Refining a nanobody against the Trifolium protein AGL36-like

We start with a 121-residue nanobody, docked against the Agamous-like MADS-box protein AGL36-like from Trifolium. No binding was measured here: every structure and outcome is a model's prediction.

The target sequence is: MAATNLDEKWRERRFKRILPKLLKDINALSAQCGVEACVITKGPRDTRPTIWASPAMTGKLLEANKEAEVDHLLREKKRLEDKSVKLKQLQELDEKLKEKKR

The starting nanobody is: DVQLQESGGGSVQAGGSLTLSCTASGLDVIYSVLGWYRQAPGKERELIATINHLGAPHYKDSVQGRFIITRDNTGDNTKSTVTLQMNRLKPEDTAVYYCNTFDYRYFRQTWGQGTRVTVSS

Co-folded model of the target and the binder:
């Protein structure tokens, strides 16, 4: 059962307000603690998921130059996006990206 | 359509400094990563520095501590200026330097025309 009393516009505005704050904290976590992080989100009105990555992880993604590979991974991660966005998932993605850099 | 305008290249003696600048327009700033790549003669193009829309930088080890990337986002969500301050330059820094944009949503990159930097010993 999923009952919501919120309209789509209110949900979208709240998402746009909250996500930047979350990303700011995750960005600080990466900078201060050396943690690499990846956040996958799909907003209430988005047709595609958006990936954000911490600076070091972004560099790894860019060096891998694997746009098709990343699109495939994003589709598979989409099935998991309602469960959680967690450090464990970032570590798995990072390992696959490290293999592609060779 | 993203457009990039680079400036600031040239020649300098070892130990000197140069500042590269790149103005990007047509961005969606909050989804963008700006960066600098370089390509030395006979070598592959390499990523040397990035900076996200929150101003968090990342550097290749060979330039860490010598190069400083900064980003100025105007109040307009379509434009940014990225700057690369290059200090204590070495002959091995000689390369063509490219400004680059990356959009998280589409994983698409746009490249500048390149700016030559020559460091003589």
């Amino acid at each position: 059962m999923a009952a919501t009393n919120l309209d789509e516009k209110w949900r979208e505005r709240r998402f746009k307000r909250i996500l930047p704050k979350l990303l700011k904290d995750i960005n600080a976590l990466s900078a201060q603690c050396g943690v690499e992080a990846c956040v996958i989100t799909k907003g209430p009105r988005d047709t595609r998921p958006t990936i954000w990555a911490s600076p070091a992880m972004t560099g790894k993604l860019l060096e891998a130059n694997k746009e098709a590979e990343v699109d495939h991974l994003l589709r598979e991660k989409k099935r998991l996006e309602d469960k959680s966005v967690k450090l464990k998932q970032l570590q798995e993605l990072d390992e696959k990206l490290k293999e592609k850099k060779r | 359509d993203v457009q990039l305008q680079e400036s600031g290249g040239g020649s300098v003696q070892a130990g000197g400094s140069l500042t590269l600048s790149c103005t990007a327009s047509g961005l969606d700033v909050i989804y963008s990563v700006l960066g600098w790549y370089r390509q030395a003669p006979g070598k592959e193009r390499e990523l040397i520095a990035t900076i996200n829309h929150l101003g968090a930088p990342h550097y290749k080890d060979s330039v860490q501590g010598r190069f400083i990337i900064t980003r100025d986002n105007t109040g307009d969500n379509t434009k940014s200026t990225v700057t690369l301050q290059m200090n204590r330059l070495k002959p091995e820094d000689t390369a063509v330097y490219y400004c680059n944009t990356f959009d998280y949503r589409y994983f698409r990159q746009t490249w500048g025309q390149g700016t030559r930097v020559t460091v003589s010993s």

Residues are numbered sequentially along each chain, with no antibody scheme. The nanobody's CDR3 lies along the target's T50–A53 strand, using Y104, R105 and F107. In CDR2, N52 and L54 meet target N27 on a helix, while H58 rests on target P55 and A56. Further along that second helix, target T58 and L62 are covered by the binder's V33, L47, F102 and Q109. We compare each mutant with the parent, meaning the best design so far.

Mutant 1. If A56S is made in CDR2, binding is likely to be better. The alanine only grazes target N27 and P55, whereas serine hydrogen-bonds to N27. A hydroxyl probably suits this spot because it supplies a polar partner with little added bulk. Binder Y104 also gains packing against target T58. This becomes the parent.

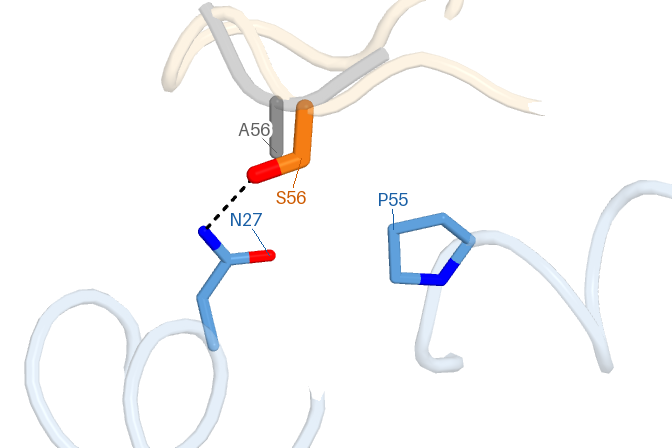
A56S beside target N27 and P55, with the old side chain gray, the new one orange and target residues blue. In every panel, a dashed line is a polar contact in that particular model; the description keeps to bonds found in a majority of the models.

Mutant 2. After L54N, Y104R and R105N, the binder is predicted to show a large loss in affinity. In the parent, L54 lies against target K24 and N27, Y104 covers target I51–A53 and T58, and R105 leans on target T50. The mutant has no reliable docking, and we cannot tell which mutation is responsible. The parent stays.

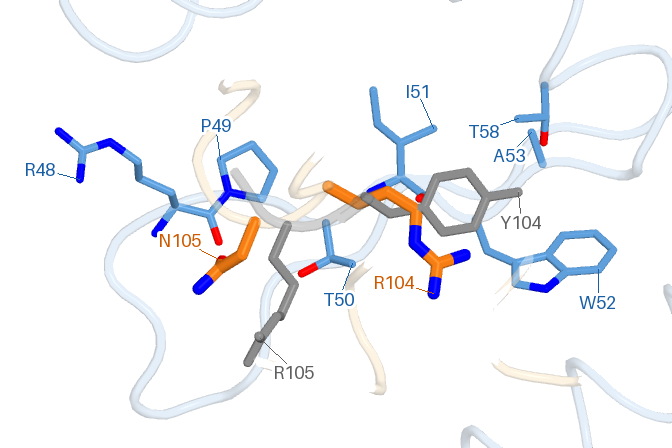
Y104R and R105N near target R48–A53 and T58.

Mutant 3. Let's talk about V33L, N52K and Y104F. They badly hurt predicted binding, and the model cannot place the nanobody with confidence. V33 sat against target T58, N52 hydrogen-bonded to target N27, and Y104 hydrogen-bonded to target T58 and the A53 backbone. Losing polar links or adding bulk could each matter. We keep none of these mutations.

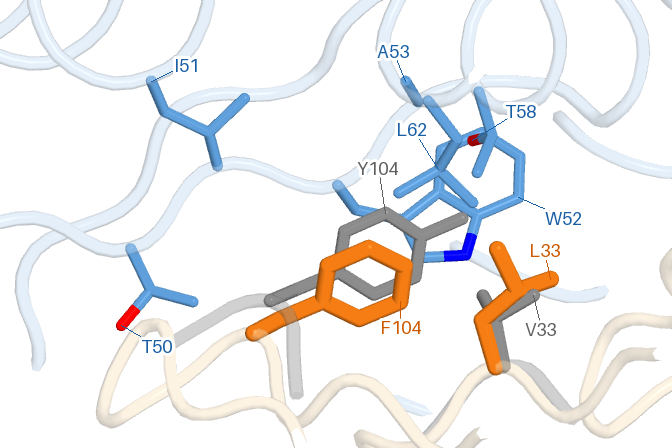
Y104F and V33L, overlaid on the parent's pose, near target T50–A53, T58 and L62.

Mutant 4. The outcome of Y106E is no real change in predicted binding. This CDR3 tyrosine has no lasting target contact, and glutamate merely brushes target R48. Binder R105 gains a salt bridge to target D46, with no evident benefit. The parent stands.

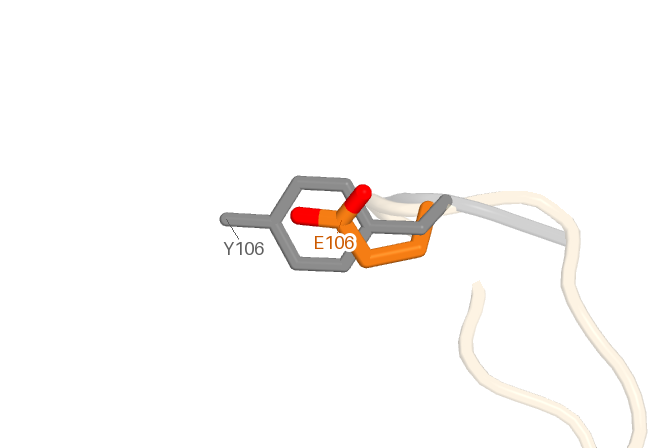
Y106E, with no target residue close enough to be drawn.

Mutant 5. If S56Q is made, binding is likely to be far poorer. Serine's hydrogen bond to target N27 gives way to a complex with no dependable pose. Glutamine can hydrogen-bond too, but it is longer. Since both alanine and serine fit, I infer that room is limited. Serine stays.

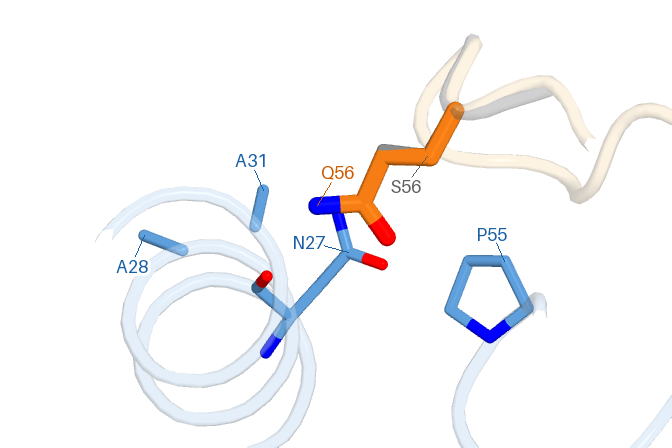
S56Q, overlaid on the parent's pose, near target N27, A28, A31 and P55.

Mutant 6. After Y31Q and L54N, the binder is expected to show a steep loss in affinity. Y31 in CDR1 covered target L19 and T50, and L54 covered target K24 and N27. Both become polar amides, and the docking turns uncertain. L54N has now appeared in two large losses, though never alone. We keep the parent.

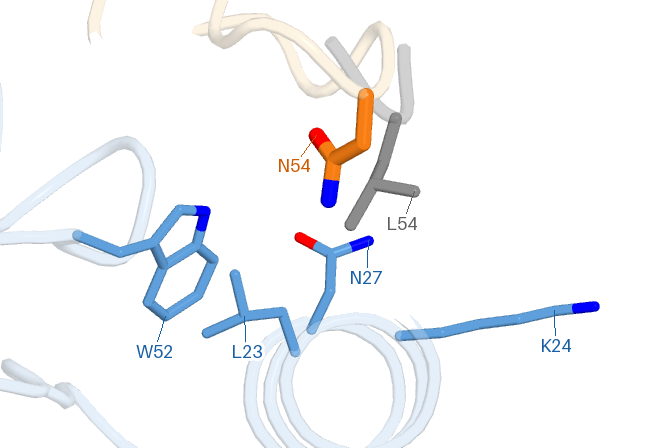
L54N near target L23, K24, N27 and W52.

Mutant 7. Let's talk about Y31R. It leaves predicted binding about where it was. The ring's packing on target L19 and T50 shrinks to a glancing touch on T50, so that packing seems dispensable. This adds to our suspicion of L54N, although arginine is not glutamine. The parent is unchanged.

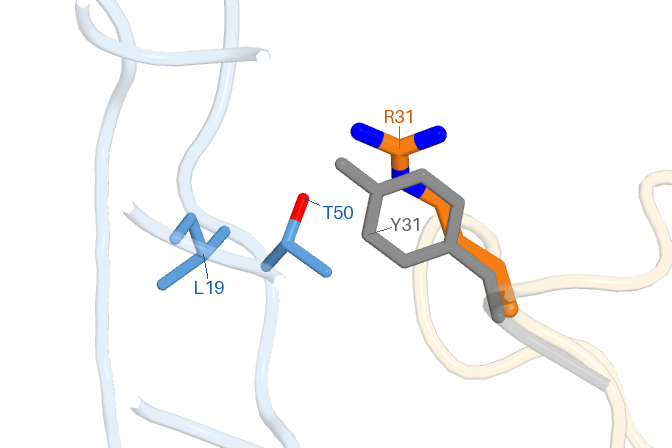
Y31R near target L19 and T50.

Mutant 8. The outcome of F107I is essentially the same predicted binding. Phenylalanine rests on target I51, while isoleucine only skims target N65. Elsewhere, binder Q109 picks up packing on target L62, and Y104 loses its packing on target T58. These shifts may offset one another. We do not carry it forward.

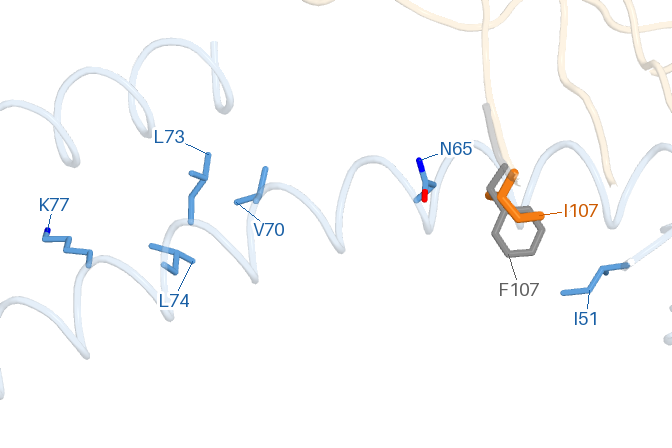
F107I near target I51, N65, V70, L73, L74 and K77.

Mutant 9. If Y104R is made alone, binding is likely to be comparable. Tyrosine's hydrogen bonds to target A53 and T58 go, but arginine still lies along target I51 and W52 and hydrogen-bonds to the I51 backbone. A long side chain with a polar tip may be an adequate substitute. So this mutation alone does not explain mutant 2. Tyrosine stays.

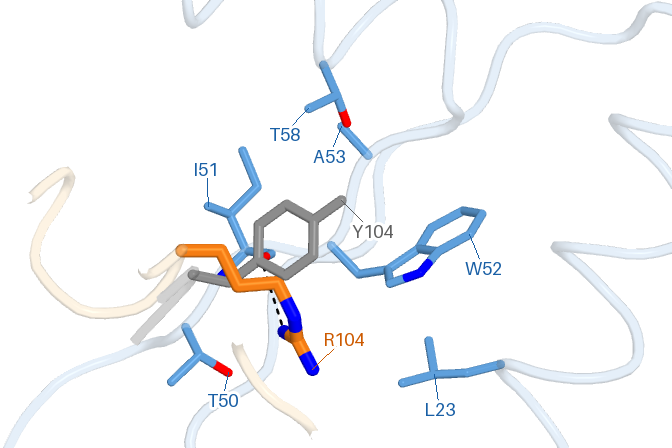
Y104R near target L23, T50–A53 and T58.

Mutant 10. After I30L and L54F, the binder is predicted to show a gain in affinity. Residue 30 sits on target P20 both before and after. F54 keeps leucine's contacts with target K24 and N27 and extends to L23 and W52. A broad ring plausibly covers this largely nonpolar patch better, although the pair is not separated. Both enter the new parent.

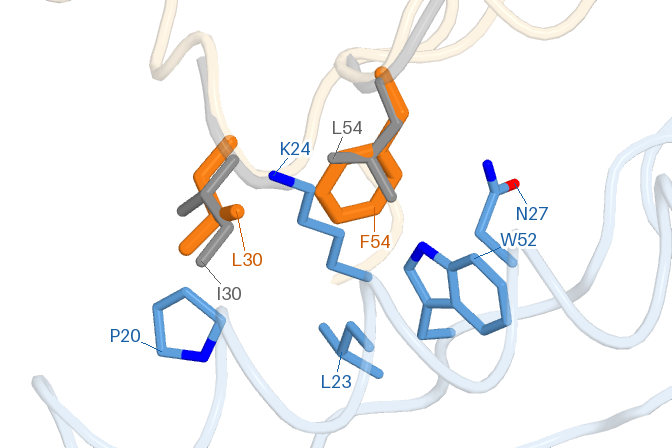
L54F and I30L near target P20, L23, K24, N27 and W52.

Mutant 11. Let's talk about R105V. It makes no appreciable difference to predicted binding. Arginine packs against target T50, and the shorter valine hardly reaches it. Apparently neither the length nor the charge is needed here. We stay with the parent.

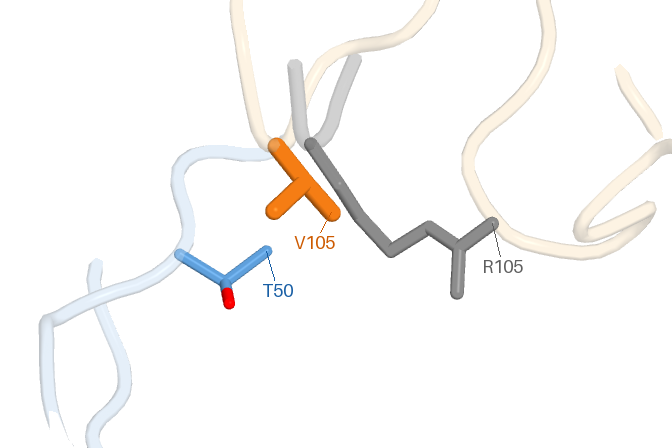
R105V beside target T50.

Mutant 12. The outcome of N52F, H58Y and Y104L is a large predicted loss of binding, with no trustworthy pose. H58 had rested on target P55 and A56. The other two mutations remove side chains that hydrogen-bond to target N27, A53 and T58. As in mutant 3, positions 52 and 104 change together, so we cannot divide the blame. Nothing is kept.

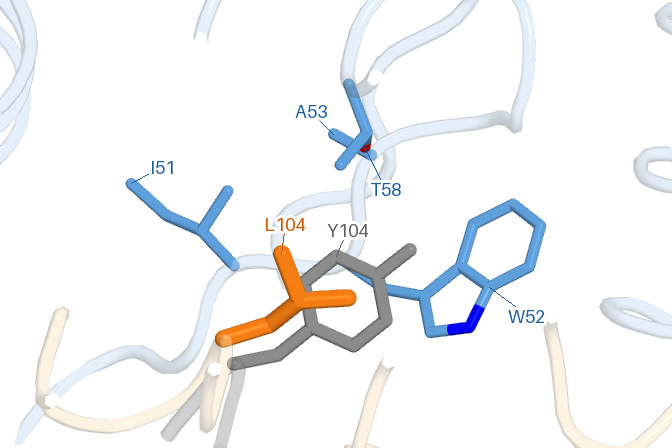
Y104L near target I51, W52, A53 and T58.

Mutant 13. If L30D is made, binding is likely to be similar. Aspartate gives up leucine's contact with target P20. Binder Y31 and L47 also lose their packing on target T50 and L62, respectively, and Y104 loses its hydrogen bond to target A53. The contacts do not explain why this costs so little. Leucine remains.

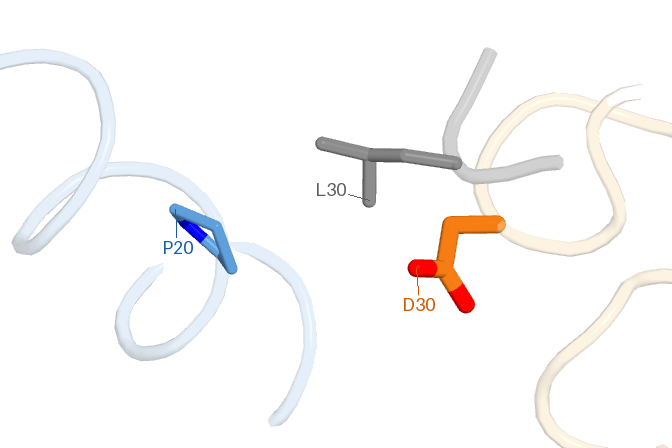
L30D near target P20.

Mutant 14. After R105V and F107W, the binder is expected to show parity in affinity with the parent. V105 only brushes target R48 and T50. Tryptophan keeps phenylalanine's contact with target I51 and adds L61, while binder L30 reaches target L23. The extra nonpolar contact brings no clear reward, and the parent holds.

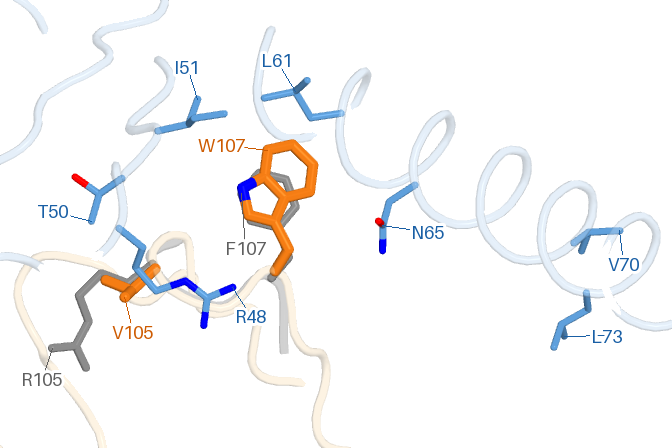
F107W and R105V near target R48, T50, I51, L61, N65, V70 and L73.

Mutant 15. Let's talk about L30Y, V33N and R105L. Together they hurt predicted binding. Y30 loses hold of target P20, while N33 and L105 still meet target T58 and T50, and binder F102 gains packing on T58. Positions 30 and 105 have tolerated other changes, so placing a polar amide at 33 may be the cost, but that is not isolated. We keep the parent.

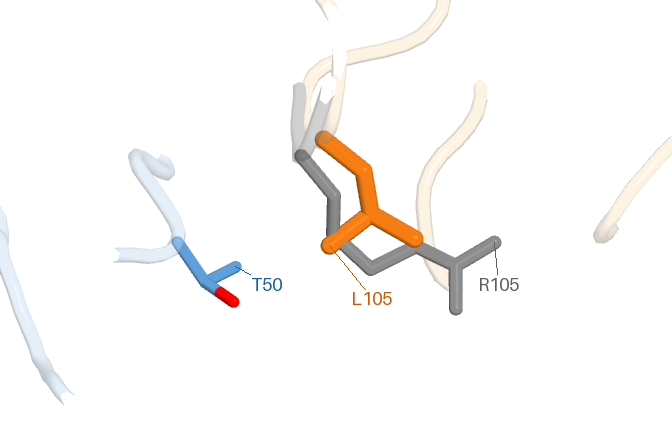
R105L beside target T50.

Mutant 16. The outcome of H58Y, R105V and F107W is a predicted gain in binding. Histidine sat on target P55 and A56; tyrosine stretches along A56, G59 and K60 and hydrogen-bonds to E63. V105 scarcely meets target T50. W107 hydrogen-bonds to the target's I51 backbone and packs against I51, L61 and L73, while F54 loses target W52. Only H58Y distinguishes this from mutant 14, so it makes the difference in this background, probably through its longer reach. All three go forward.

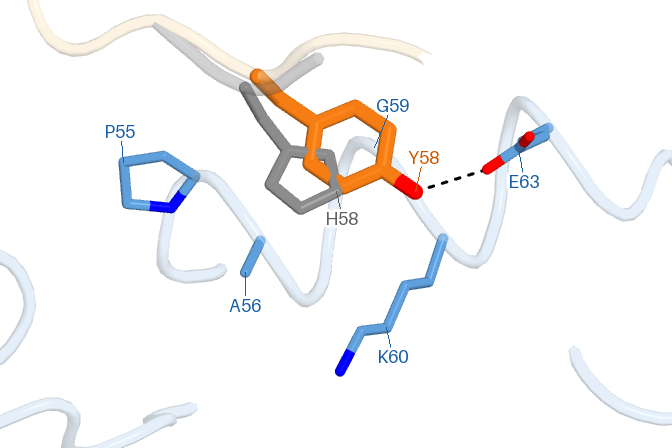
H58Y near target P55, A56, G59, K60 and E63.

Mutant 17. If Y31L, H53Y and Y106E are made, binding is likely to be better. L31 keeps target T50 but lets go of L19. Residue 53 has no stable target contact in either form, and residue 106 still just grazes target R48. Binder V33 loses its packing on target T58. These contacts do not account for the gain. This is our new parent.

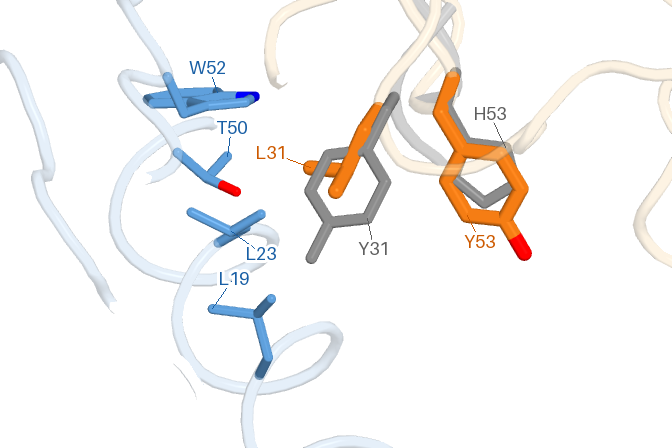
Y31L and H53Y near target L19, L23, T50 and W52.

Mutant 18. After L31I and F54V, the binder is predicted to show a severe loss in affinity, and no convincing pose emerges. L31 had packed on target T50, and F54 on target L23, K24 and N27. Valine may be too short to cover that helix face, which would fit the losses with L54N, though L31I could contribute. The parent is retained.

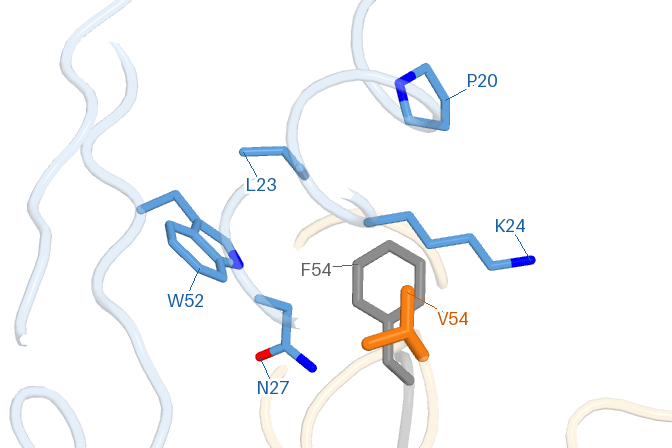
F54V near target P20, L23, K24, N27 and W52.

The best design overall is mutant 17, with a confidently modelled interface and far better predicted binding than the start. It carries I30L, Y31L, H53Y, L54F, A56S, H58Y, R105V, Y106E and F107W.

Its sequence is: DVQLQESGGGSVQAGGSLTLSCTASGLDVLLSVLGWYRQAPGKERELIATINYFGSPYYKDSVQGRFIITRDNTGDNTKSTVTLQMNRLKPEDTAVYYCNTFDYVEWRQTWGQGTRVTVSS

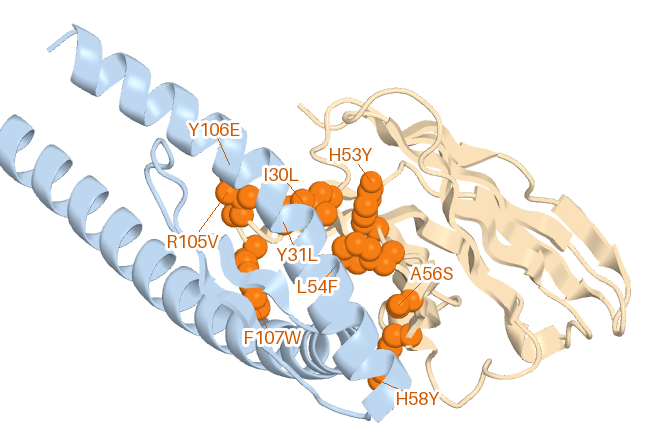
The final complex, with the target pale blue, the binder pale orange and side chains that differ from the start as orange spheres.

So what does this target want? On its L23–N27 helix face, the predictions favor a sizeable hydrophobic residue at binder position 54, with phenylalanine in the best design, and hydrogen bonds to N27 from binder N52 and a compact S56. On the following helix, they favor tyrosine at binder 58, reaching target E63. Binder K60 forms a salt bridge with that same glutamate, while L47 and F102 cover target L62.

Along the target's strand, the favored arrangement combines packing with hydrogen bonds to the backbone. Binder Y104 provides both, arginine there performs comparably, and W107 does likewise at target I51. Binder positions 30, 31, 105 and 106 appear more forgiving.

The predictions argue against glutamine at binder 56. They also suggest avoiding asparagine or valine at 54, and replacing N52 while stripping the polar tip from 104, although those warnings come only from combined mutations.